Side-chain swaps in a minibinder against UniProt D3E3M2

The target is the protein with UniProt accession D3E3M2.

Target sequence: MVELRVNAGNVKNPNVHKIGIIALGSHLENHGPALPIDTDAKIASHIAFQASLESGAKFLGVIYPAHELKEINHGIHVSLEDLTDEIVKVLKSAKKFLRISSVIIVNGHGGNLPIVTTLYDIEERTGLLITLNSKIIESEGPHGGSGELSMAKALGIIDESQVENQTNLEEYGEVGLYMFGEARRNDPNIEEGALDVEENGVYVDDVYGQELLKLAINSVLLDVEKQLDSHYGY

Starting minibinder: SDEELAEKIEELLERAKELVRRAIELDREGRYEEAFRLYLEAIELLLRALRKLWRALEEEPDPERREELRKEIEELRREIEEYLKRAEELREILWEERAEK

All structures and binding effects here are computed, and none has been tested by experiment.

Carrying I43Y+W54Q, the binder is predicted to interact with the target far more weakly than the starting design, which remains the incumbent. Both swaps lie in binder helix 2, where Ile43 grazes target Leu215 and Trp54 rests against target Tyr203. The mutant cannot be placed reliably, so its contacts are unknown. Crowding by the larger tyrosine and loss of the tryptophan ring are both plausible causes.

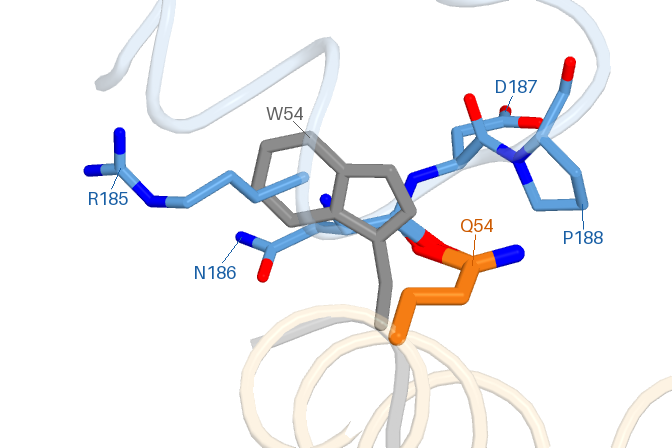
W54Q with the old binder laid onto the new pose, showing the old side chain in gray, the new in orange, and target Arg185, Asn186, Asp187 and Pro188 in blue. Only one of the repeated predictions is pictured each time, with dashes for its possible hydrogen bonds; some don't hold up in repeat predictions, and the text doesn't count them.

The W54S mutant is assessed next, and its predicted binding is weaker than the incumbent's. Ser54 still meets target Tyr203, while binder Arg51 and Arg55 gain hydrogen bonds to the target's Glu140 backbone and Ser146, respectively. Binder Arg37, however, now lies near the similarly charged target Lys226. That repulsion or serine's smaller surface may account for the loss in this background.

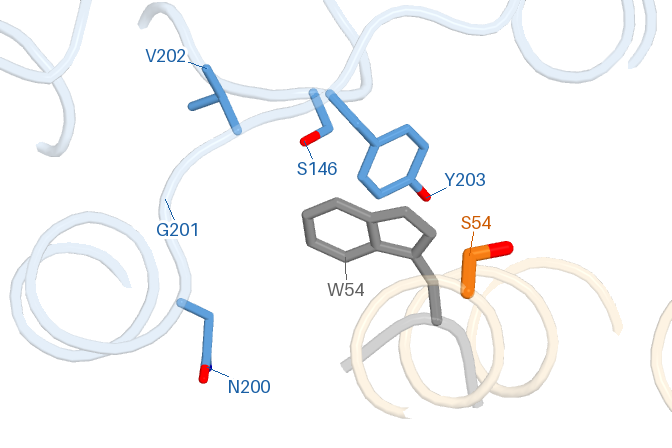
W54S beside target Ser146, Asn200, Val202 and Tyr203.

With W54Y+E59K, the modeled complex appears far less stable than the incumbent. Tyr54 keeps the contact with target Tyr203 and adds a hydrogen bond to target Asp205. Further along helix 2, Lys59 hydrogen-bonds to target Asn200, which Glu59 only brushes. These contacts look favorable and do not explain the drop.

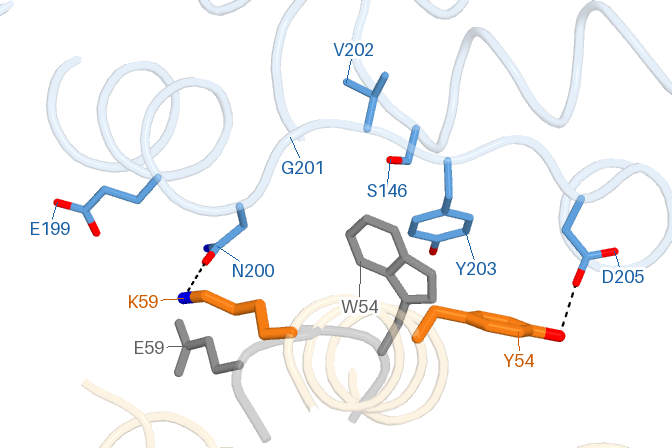
W54Y+E59K with target Glu199, Asn200, Tyr203 and Asp205.

R55Q+E59K+L84M versus the incumbent: far stronger predicted binding, making this mutant the new incumbent. Gln55 replaces arginine's salt bridge to target Asp196 with a hydrogen bond and stays against target Asn200, to which Lys59 again bonds. In helix 3, Met84 keeps leucine's contacts with target Glu211 and Lys214 and also reaches Leu215, as may suit a longer, flexible hydrophobic chain. Binder Trp54 gains a hydrogen bond to target Asp205. No single swap can take the credit.

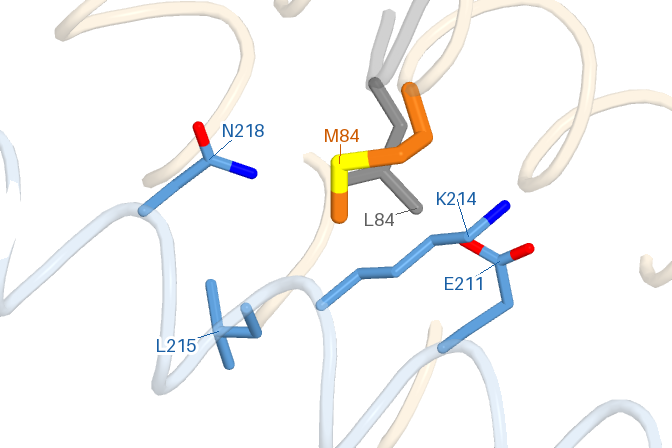
L84M among target Glu211, Lys214, Leu215 and Asn218.

Per the model, binding after W54S on this new incumbent moves neither up nor down appreciably, and the swap is not kept. Serine gives up tryptophan's packing and hydrogen bond with target Asp205 but retains target Tyr203, which binder Gln55 now touches too. The cost of removing the large ring thus seems to depend on the surrounding residues.

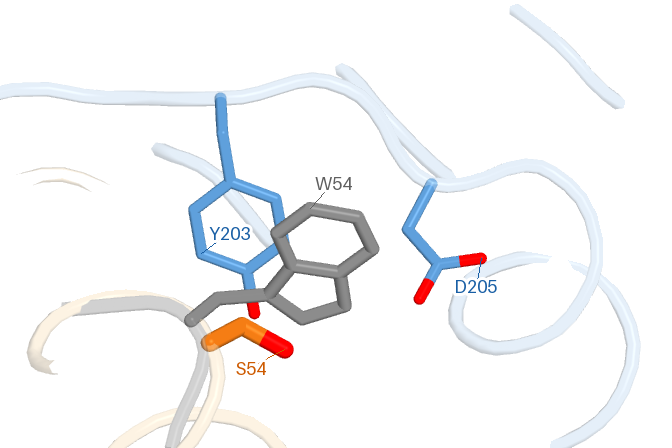
W54S next to target Tyr203 and Asp205.

Carrying R37E+W54S, the binder forms a slightly stronger predicted interaction and becomes the incumbent. In helix 2, Glu37 lies against target Leu222 as arginine does, and adds a salt bridge to target Lys226. Ser54 again keeps target Tyr203 and loses Asp205. Since W54S alone is neutral in this background, the small gain probably comes from R37E, which removes a positive charge near the target lysine.

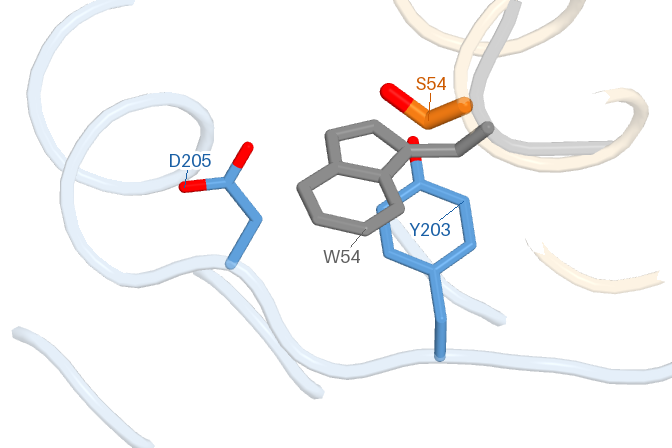
W54S, here paired with R37E, beside target Tyr203 and Asp205.

For the E81A+E96A mutant, computed binding is on par with that of the incumbent, which stays. In helix 3, Glu81 sits near the like charge of target Glu211, whereas Ala81 merely grazes that residue. Position 96 has no lasting target contact in either form. Relieving this apparent repulsion seems to be worth little.

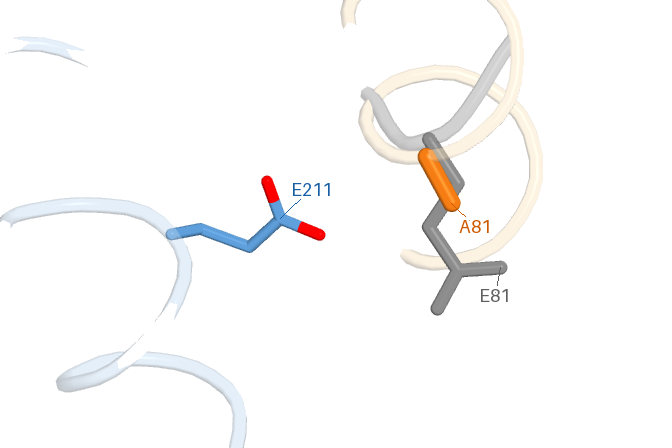
E81A opposite target Glu211.

Carrying L57A, the modeled complex appears about as stable as the incumbent, and the swap is set aside. Neither leucine nor alanine at this helix 2 position holds a contact with the target, which probably explains why shortening the side chain matters so little.

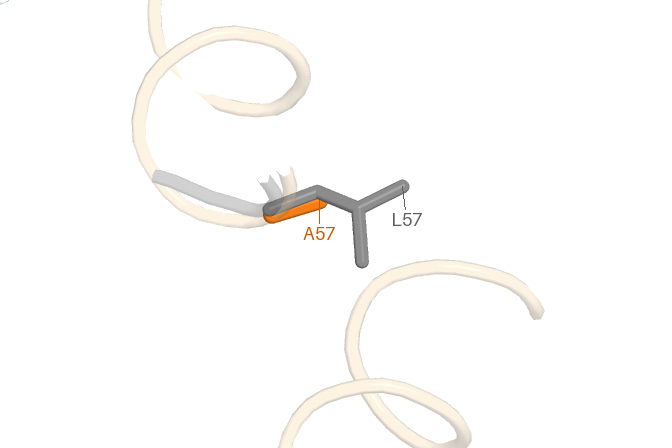
L57A, with no target residue near enough to draw.

E81A+E92A+E96A versus the incumbent: roughly equivalent in predicted binding, so nothing carries forward. Ala81 again removes a negative charge beside target Glu211, while positions 92 and 96 engage the target neither before nor after. These helix 3 glutamates appear dispensable for the interface.

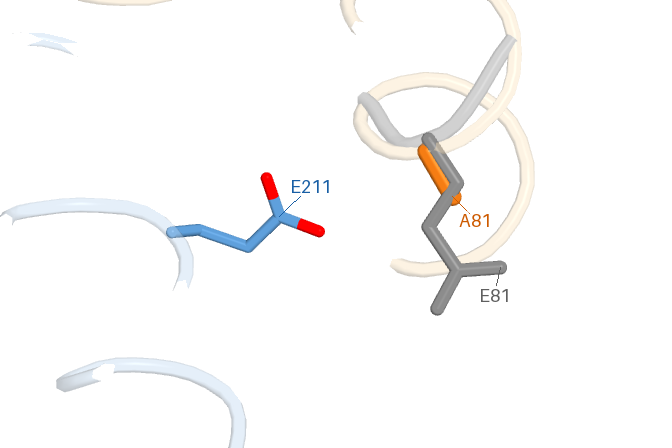
E81A, from the triple alanine mutant, near target Glu211.

Per the model, binding after E37V+W95H stays about level, and the incumbent holds. Val37 preserves the contact with target Leu222 but cannot form the salt bridge to Lys226. In helix 3, Trp95 lies against target Lys12, Asn13, Val16 and Ser55. The smaller His95 keeps Ser55, hydrogen-bonding to its backbone and to target Glu225. Either the new bonds offset the losses, or avoiding arginine at binder position 37 matters more than the salt bridge does.

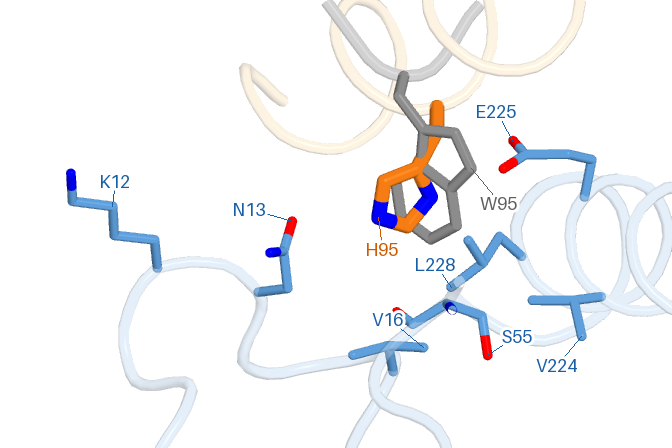
W95H among target Lys12, Asn13, Val16, Ser55 and Glu225.

Carrying L57A+E92A, the binder is predicted to roughly match the incumbent and does not replace it. Neither position has a persistent target contact with either side chain. Binder Gln55 and Lys59 pick up hydrogen bonds to the backbones of target Gly201 and Glu199, respectively, without evident benefit.

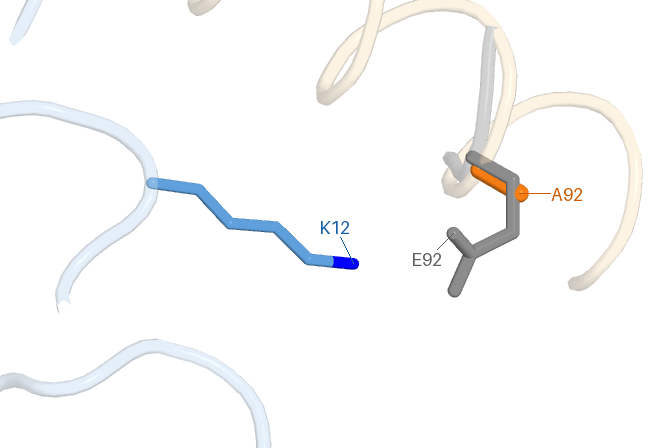
E92A with target Lys12.

The L57A+E58R+W95E mutant has slightly stronger predicted binding than the incumbent and takes its place. Ala57 stays clear of the target. In helix 2, Arg58 keeps glutamate's contact with target Tyr203 and adds a hydrogen bond to the backbone of target Val202. Glu95 trades tryptophan's broad packing for a salt bridge with target Lys12, which it still lies against. L57A alone is neutral, so the gain likely comes from one or both of the new charged residues.

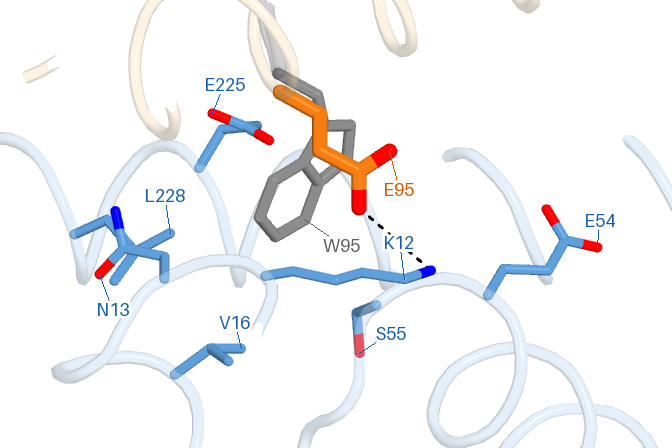
W95E among target Lys12, Asn13, Val16, Ser55 and Glu225.

With R98N, the modeled complex appears about as stable as the incumbent, so Arg98 stays. This helix 3 arginine touches target Asn13 and Leu228 and forms salt bridges with Glu225 and Asp229. Asn98 keeps target Leu228, hydrogen-bonds to target Glu225, and bonds through its own backbone to target Asn13. Binder Lys101 takes over the salt bridge to Asp229, which may help compensate.

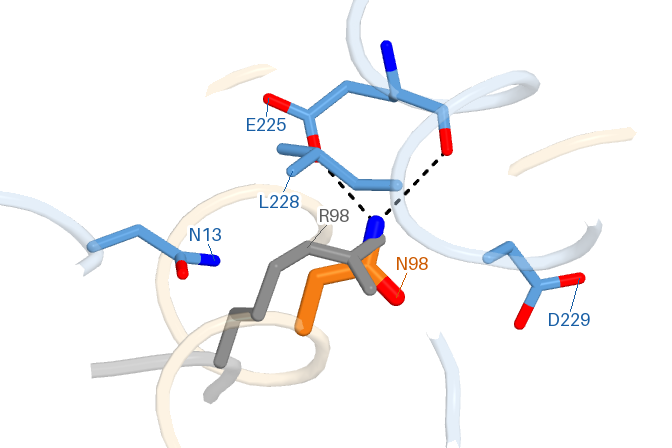
R98N with target Asn13, Glu225, Leu228 and Asp229.

L40N+R48H+L50I versus the incumbent: about equivalent in the prediction, and these helix 2 swaps are not kept. Leu40 sits against target Leu215, Asn218 and Leu222, which the polar Asn40 only skims. His48 loses arginine's faint contact with target Glu138. Ile50 settles more closely on target Tyr208 than leucine does, and binder Ile43 closes onto target Leu215, so packing gained may balance packing lost.

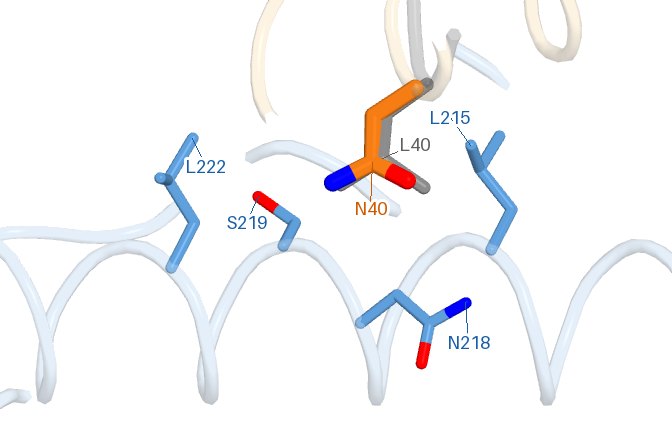
L40N facing target Leu215, Asn218, Ser219 and Leu222.

The best design overall is the last incumbent, carrying R37E+W54S+R55Q+L57A+E58R+E59K+L84M+W95E, and it is predicted to bind far more strongly than the start.

Final sequence: SDEELAEKIEELLERAKELVRRAIELDREGRYEEAFELYLEAIELLLRALRKLSQAARKEPDPERREELRKEIEELRREIEEYMKRAEELREILEEERAEK

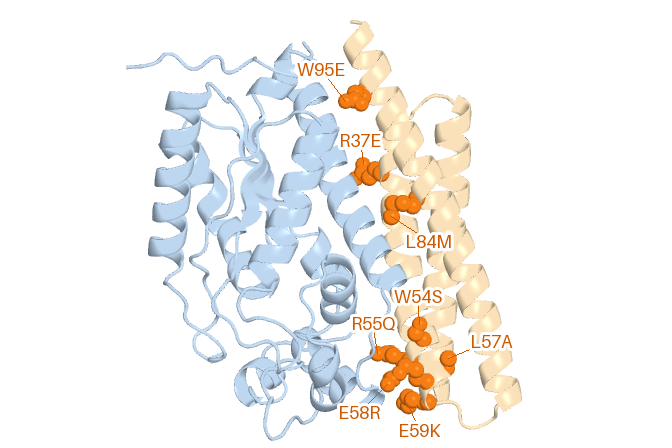
The whole final complex, with the target in pale blue, the binder in pale orange, and side chains that differ from the start as orange spheres.

The predictions favor a binder that lays hydrophobic side chains from helices 2 and 3 along the target helix running through Tyr208, Leu215 and Leu222. Binder Phe36, Leu40, Leu47, Ile80 and Met84 supply this packing, although position 40 tolerates asparagine alongside other swaps. Binder Glu44, Arg51 and Arg77 pair with target Lys135, Asp196 and Asp205, respectively, but no swap tests their importance.

The largest predicted gain comes from Met84 together with the hydrogen-bonding Gln55 and Lys59. Smaller gains favor glutamate over arginine at position 37, near target Lys226, and the combination of Arg58 at the target's Val202 and Tyr203 loop with Glu95 at target Lys12. Position 98 accepts arginine or asparagine, and alanine at 57, 81, 92 or 96 changes little. The predictions argue against I43Y+W54Q and W54Y+E59K in the starting background, and against shrinking Trp54 to serine before Gln55, Lys59 and Met84 are in place.